The surface covered by the binder is a patch of β-strands and neighbouring loops on a transposase family protein from Bacillaceae, where charged side chains mix with hydrophobic ones. The binder is a nanobody (VHH). All structures and binding outcomes here are computed, and none has been measured.

Target, possibly a single domain: MTENELLQMALNLGSGWKVDYVEFNPNEKKLHIFISTVKGSTFECPTCGNQAPIYDHGRERIWRHLNFFQFETYIHGRLPRTYCSQCNGSPKTIRPNWAIERSGFSV

Starting nanobody: QVQLQESGGGLVQAGGSLRLSCAASGSVSSDYIMTWYRQAPGKQREWVATMDSDGTALYASSVEGRFTLSRDNAKNTVYLQMNSLKPEDTAVYYCNLYREGRRYWGQGTQVTVSS

Structure prediction before any mutation:
């Protein structure tokens, strides 16, 4: 298990995500995690919960995740939108537990 | 396929200001995270500041309040305004662009702050 795979699991990012790069800033007590979606992954439709394919991606953003030990953890990446054939609707942005309603910082 | 070019470095007296630019060219949209790092001789590279595509910025504690990031998406350029410069800010400054799993580095620009 690589460091990136351990962080992906420990931060509960979800199986459709991979960690591309990690930057540890010890003097600043900050941990920066850069993620992207795994090609071919599905995500839960925000409306019905069924697995749905990726339609497109939002912009590159930064979110504040829960601390990793003593370090402030920042997630860098793009949220996908899904298109769920079951819901017969427009593409919808996923809502992972670490990225709720805004770009930037939340606790 | 993305090239980054830093500019705006130079020699300045303590208390002075400089504005660094990092221009991205090639096959690049304005949708990226831009980070500035610096490296003084004999020291490890240190993180300075980061800005996402919507303009949300984070700063190292040593520069917060003195340095400001801004971006011009039409020119695919991110700026680091450096005010109240100190001799401790002397370093080569590097920009880094992150998008969708890929990182690109500039070659650096020298900043020298004399006392």
């Amino acid at each position: 298990m690589t460091e990136n795979e351990l962080l992906q699991m420990a931060l509960n990012l979800g199986s459709g995500w991979k960690v591309d790069y990690v930057e540890f800033n010890p003097n600043e007590k900050k941990l920066h995690i850069f993620i992207s979606t795994v090609k071919g992954s599905t995500f839960e439709c925000p409306t019905c919960g069924n697995q749905a394919p990726i339609y497109d991606h939002g912009r590159e953003r930064i979110w504040r995740h829960l601390n990793f030990f003593q370090f402030e953890t920042y997630i860098h990446g793009r949220l996908p939108r899904t298109y769920c054939s079951q819901c017969n609707g427009s593409p919808k942005t996923i809502r992972p537990n670490w990225a709720i309603e805004r770009s930037g910082f939340s606790v | 396929q993305v090239q980054l070019q830093e500019s705006g470095g130079g020699l300045v007296q303590a208390g002075g200001s400089l504005r660094l630019s990092c221009a991205a060219s090639g096959s690049v949209s304005s949708d990226y995270i831009m980070t500035w790092y610096r490296q003084a001789p004999g020291k490890q590279r240190e993180w300075v500041a980061t800005m996402d595509s919507d303009g949300t910025a984070l700063y190292a504690s040593s520069v917060e309040g003195r340095f400001t990031l801004s971006r011009d998406n039409a020119k695919n350029t991110v700026y680091l305004q450096m005010n109240s410069l100190k001799p401790e800010d002397t370093a080569v400054y590097y920009c880094n662009l992150y998008r969708e799993g890929r990182r690109y580095w500039g070659q650096g620009t020298q900043v020298t702050v004399s006392s």

Numbering is sequential along each chain and follows no antibody scheme. At the start, the binder's CDR1 and CDR2 meet target R59 to I62, CDR3 reaches target Y21, F34, E60 and R78, and the framework lies against target E23, N25, E28 and K30. Each round makes swaps in the parent sequence, meaning the best binder so far, and is judged against it.

In round 1, D31R/S53E/E100W is predicted to be strongly deleterious. The variant has no reliable pose, so only the old contacts can be read. Binder D31 (CDR1) and E100 (CDR3) form salt bridges with target R78, and binder S53 (CDR2) hydrogen-bonds to target R59 and E60. Reversing a charge beside these arginines and enlarging the serine may both be costly.

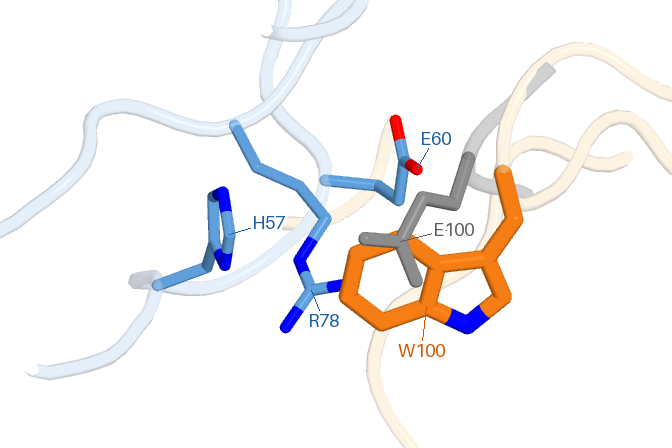
E100W near target E60 and R78, laid onto the parent's pose, with the old side chain gray, the new one orange and target residues blue. Here and below, any dashes link polar atoms that lie close in one sampled model; only those that persist from model to model count as bonds in the text.

Round 2, Y32H/S53T/Y98F, is also predicted to be strongly deleterious, and the variant cannot be placed with confidence. Binder Y32 (CDR1) only grazes target E60, whereas binder Y98 (CDR3) hydrogen-bonds to target D20 and the I35 backbone. Phenylalanine lacks the hydroxyl for such bonds, and threonine's extra methyl may crowd binder position 53.

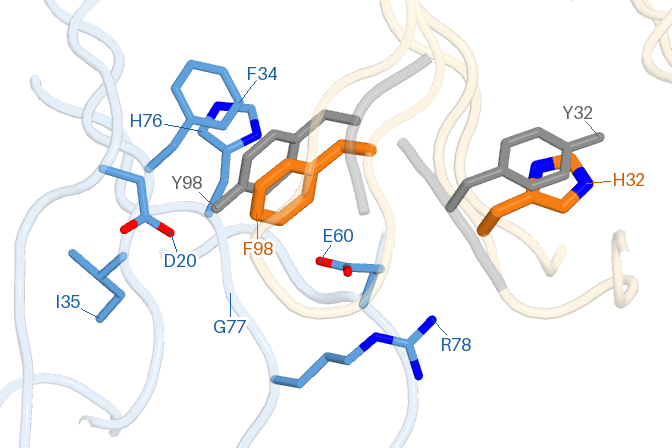
Y98F and Y32H with target D20, F34, I35 and E60.

For S53I/D54N/R103F in round 3, the predicted effect is deleterious. The nanobody adopts a different pose, giving up the hydrogen bonds of its S53, the salt bridges from its D54 (CDR2) to target R59 and R61, and the hydrogen bond from its R103 (CDR3) to target Y21. Binder I53 and N54 instead meet target G40 and K39, and binder F103 rests against target P53, Y83, C84 and S85. The polar CDR2 contacts plausibly help fix the original orientation.

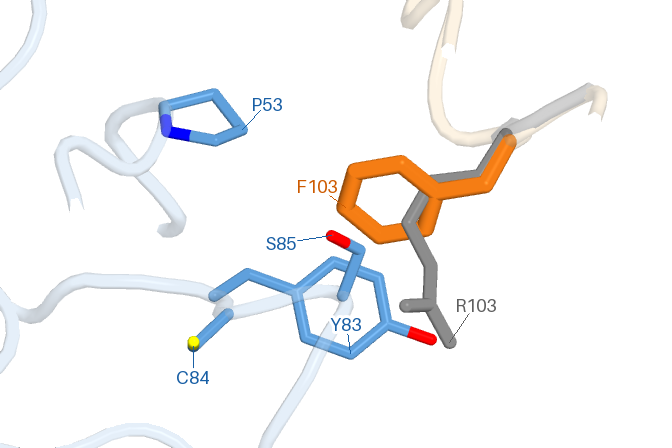
R103F with target P53, Y83, C84 and S85, the parent laid onto the variant's pose.

Round 4 makes S30N/T56S/E100R, which is predicted to be beneficial and becomes the parent sequence. Binder positions 30 (CDR1) and 56 (CDR2) stay marginal to the interface. Binder R100 keeps its backbone hydrogen bond to target E60 and lies against target R78, replacing a salt bridge with a like-charge pair. Binder D31 also loses its bridge to target R78, and binder L58 and Y98 lose contacts with target I62 and I35, respectively. Arginines can stack despite their charge, but the contacts do not clearly explain the gain.

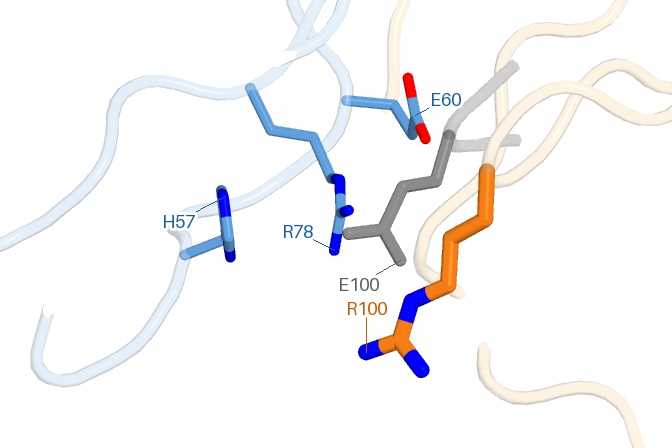
E100R with target H57, E60 and R78.

In round 5, S56Y/L58I/Y98W is predicted to be beneficial and is carried forward. Where serine only brushes target R61, binder Y56 packs against target I62 and R102. Binder I58 (CDR2) keeps leucine's contact with target Y74 and adds target K30 and I62. Binder W98 stays on target F34 and exchanges target E60 for Y21. Broader hydrophobic packing probably outweighs the loss of a salt bridge from binder D52 (CDR2) to target R61 and a hydrogen bond from binder R103 to target Y21, though no single swap can be credited.

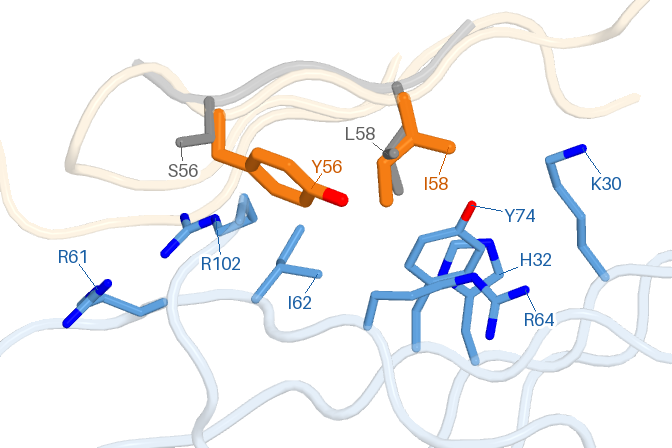
L58I and S56Y with target K30, I62, Y74 and R102.

Y32T/Y56I/R103Y, in round 6, is predicted to be strongly deleterious and gives no dependable pose. Binder Y32 and R103 hardly reach the target in the parent sequence, so removing the ring that covers target I62 and R102 is a possible cause, as is a change in loop shape.

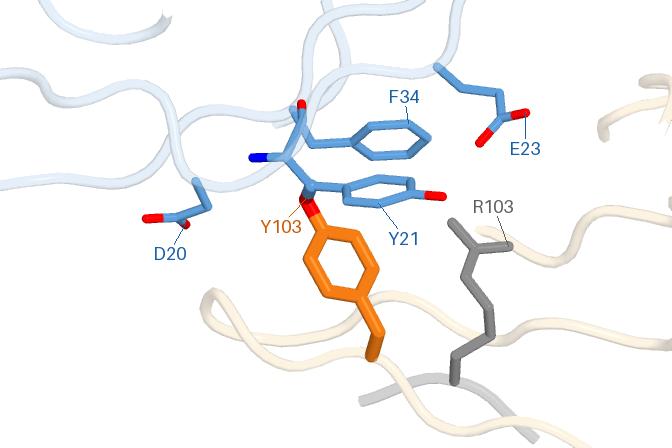
R103Y with target Y21, E23 and F34.

Round 7 brings I33P/Y59H/R99Y, with a strongly deleterious prediction and an uncertain pose. Binder Y59 (CDR2) and R99 (CDR3) are peripheral, but binder I33 (CDR1) sits against target E60, I62 and H76. Proline would shorten that side chain and constrain the backbone beneath it.

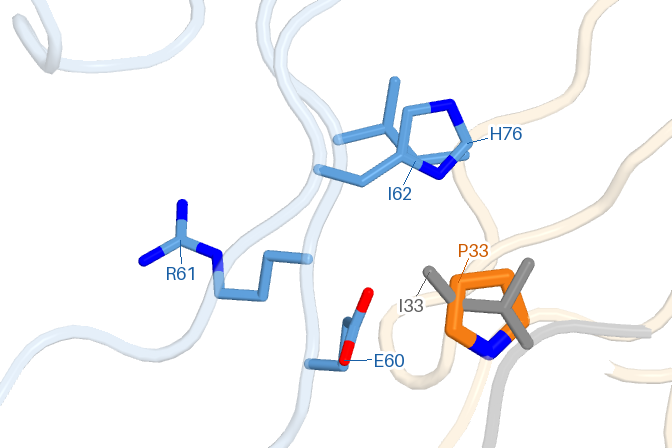
I33P with target E60, I62 and H76.

In round 8, Y32D/I33Y/D52E is predicted to be strongly deleterious, and the new contacts cannot be assigned. In the parent sequence, binder D52 hydrogen-bonds to the backbone of target I62 and pairs with target R102. Glutamate keeps the charge but may overshoot these partners, while tyrosine may be too bulky for binder position 33.

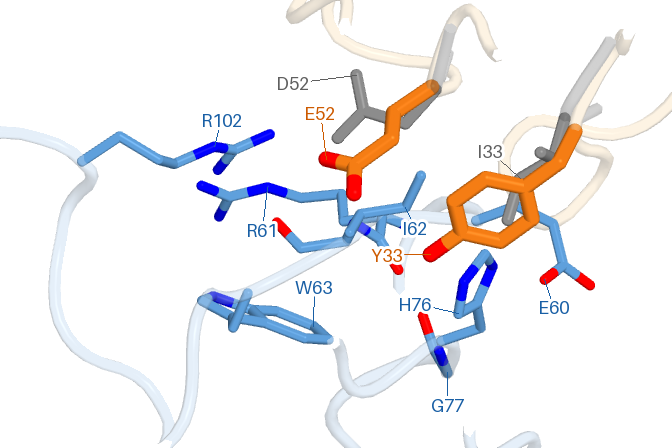
I33Y and D52E, laid onto the parent's pose, with target I62, H76 and R102.

A strongly deleterious effect is predicted for round 9, D54S/I58R/W98K, which yields no trustworthy pose. The swaps remove the acid that pairs with target R59 and R61 and put positive charges where the parent sequence packs against target I62, Y74, Y21 and F34. Burying charge on such side chains is generally unfavorable.

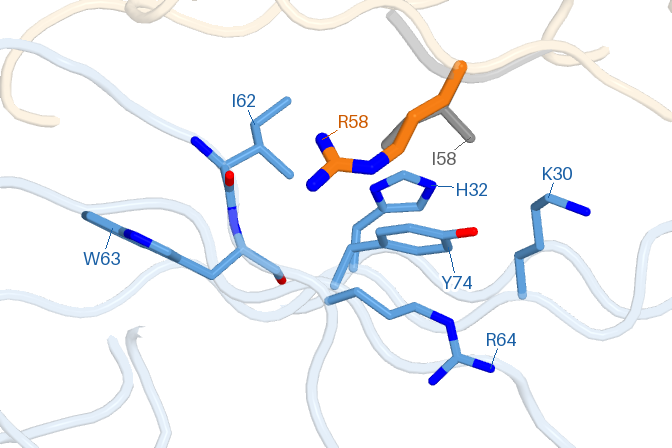
I58R, laid onto the parent's pose, with target K30, I62 and Y74.

Round 10, D52E/I58L/R100K, is predicted to be strongly deleterious, leaving the pose unresolved although every swap is conservative. Shape may therefore matter as much as chemical class, whether in the reach of binder D52 toward the target I62 backbone, the branching of binder I58 or the flat guanidinium of binder R100 against target R78.

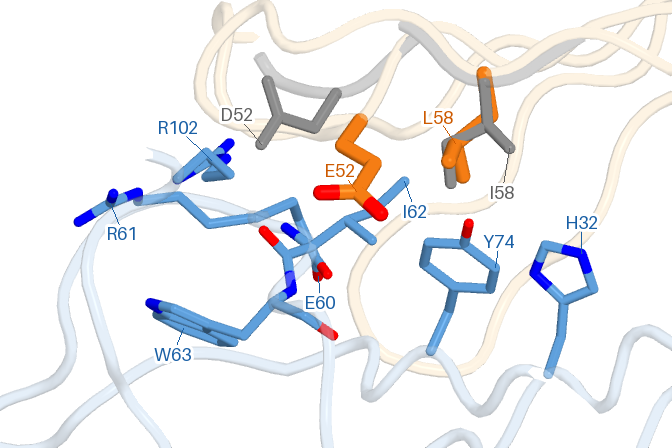
I58L and D52E, laid onto the parent's pose, with target I62, Y74 and R102.

With Y56N/I58D/W98Y in round 11, the prediction is strongly deleterious, and no clear pose emerges. Tyrosine at binder position 98 is compatible with earlier designs, so suspicion falls more on the small polar side chains that replace the packing around target I62.

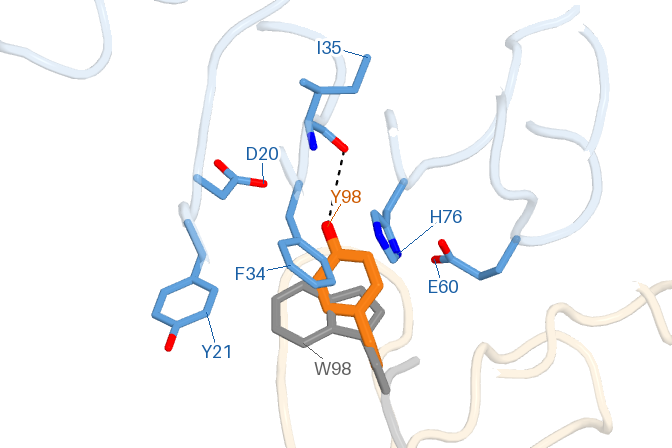
W98Y with target Y21, F34 and E60.

In round 12, D31E/D52H/Y56T is predicted to be strongly deleterious, again without a reliable placement. Binder D52 and Y56 both engage target I62 and R102, so losing the acid and the ring together probably undermines that patch. Lengthening binder D31 may also disturb its hydrogen bond to the target E60 backbone.

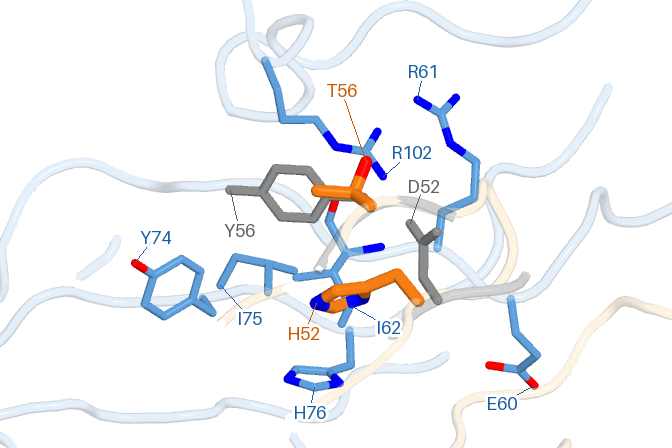
D52H and Y56T, laid onto the parent's pose, with target R61, I62 and R102.

Round 13 introduces D54S/W98K/R99Q and is predicted to be strongly deleterious. Binder S54 still touches target R61, but the salt bridges to target R59 and R61 are gone. Binder K98 leaves target Y21 and F34 for E60, and binder position 99 remains peripheral. A restored bridge from binder D52 to target R61, among other shifts, apparently cannot offset the lost charge pairing and aromatic packing.

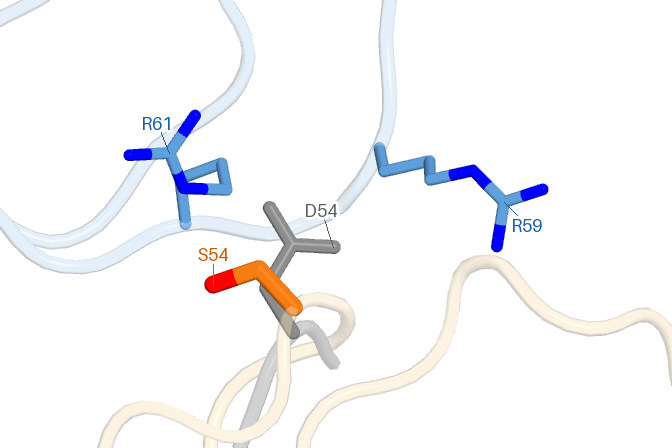
D54S with target R59 and R61.

D31W/S53Q/R99V, in round 14, is predicted to be strongly deleterious. Binder W31 only skims target E60, losing aspartate's hydrogen bond, and binder V99 makes no lasting contact. Binder Q53 still lies against target R59 but has none of serine's hydrogen bonds to target R59 and E60. This target loop seems to suit short polar side chains that let the backbones approach.

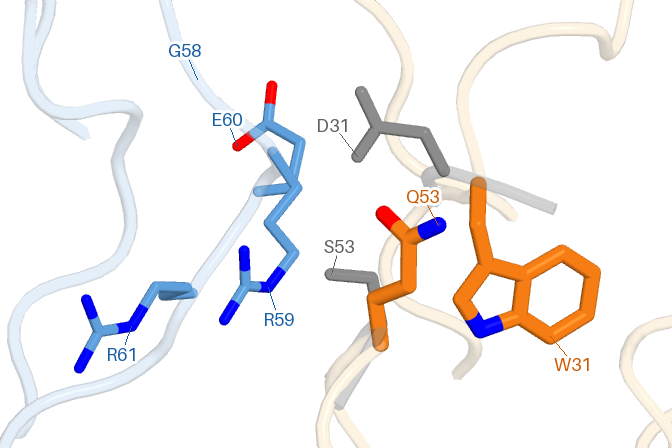
S53Q and D31W with target R59, E60 and R61.

In round 15, D31F/D52E/Y56M is predicted to be strongly deleterious and has no credible pose. Phenylalanine cannot supply aspartate's hydrogen bond to target E60, and methionine offers no ring to target R102. Every variant carrying D52E fares poorly, although that swap is never tested alone.

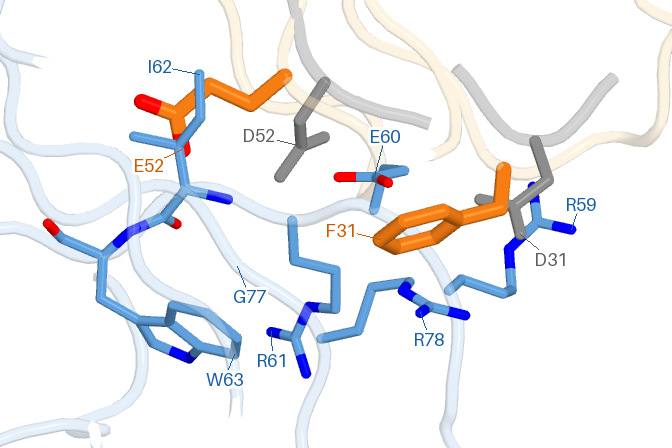
D52E and D31F, laid onto the parent's pose, with target R59, E60 and I62.

For W98F/R99G/R100D in round 16, the predicted effect is strongly deleterious. Binder F98 keeps target F34 but trades target Y21 for E60, while binder G99 stays marginal. Binder D100 forms a salt bridge with target R78, yet loses the backbone hydrogen bond to target E60 and brings a like charge near it. Binder D31 likewise gains a bridge to target R78 and loses its bond to target E60. As in round 4, pairing with target R78 appears to be a poor guide to the outcome.

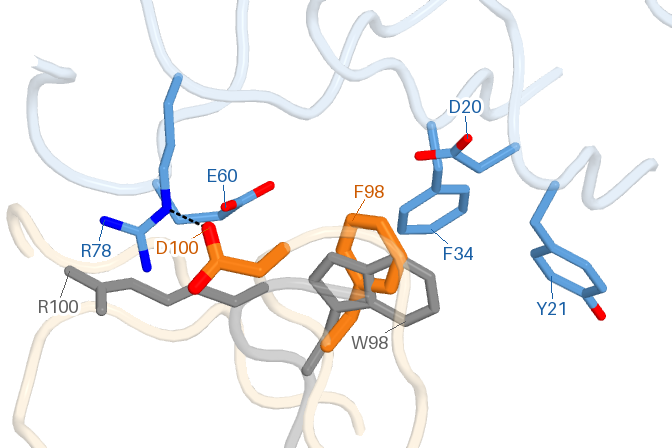
W98F and R100D with target Y21, F34, E60 and R78.

The best design comes from round 5 and carries S30N/T56Y/L58I/Y98W/E100R. It is predicted to be far better than the start, with moderate confidence in its modelled interface.

Final nanobody: QVQLQESGGGLVQAGGSLRLSCAASGSVSNDYIMTWYRQAPGKQREWVATMDSDGYAIYASSVEGRFTLSRDNAKNTVYLQMNSLKPEDTAVYYCNLWRRGRRYWGQGTQVTVSS

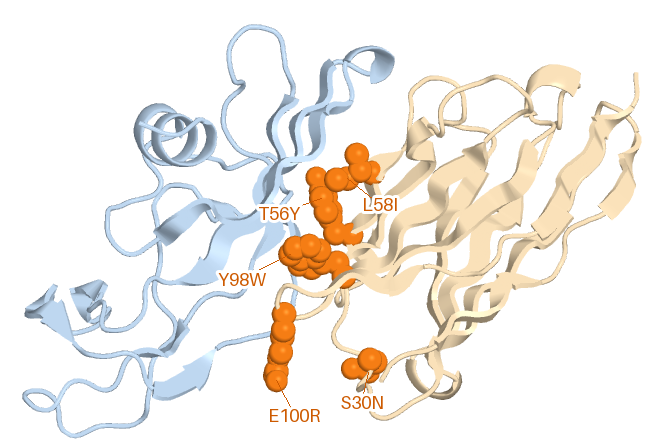
The final complex, with the target pale blue, the binder pale orange and side chains that differ from the start as orange spheres.

Against this target, the predictions favor short polar side chains along target R59 to I62. Binder D31, D52 and S53 hydrogen-bond to that backbone, binder D54 pairs with target R59 and R61, and binder N30 adds a hydrogen bond to target R59 in the final model. They also favor hydrophobic packing around target I62 from binder I33, Y56 and I58, a large aromatic at binder position 98 against target Y21 and F34, and arginine at binder position 100 with its backbone bonded to target E60. Framework Y37, W47 and S61, never varied, cover the target from E23 to K30. Since the swaps always come in groups, the cautions are inferences: avoid enlarging binder positions 31, 52 and 53, removing the acid at 54, placing charge at 58 or 98, or sacrificing backbone hydrogen bonds for a salt bridge to target R78.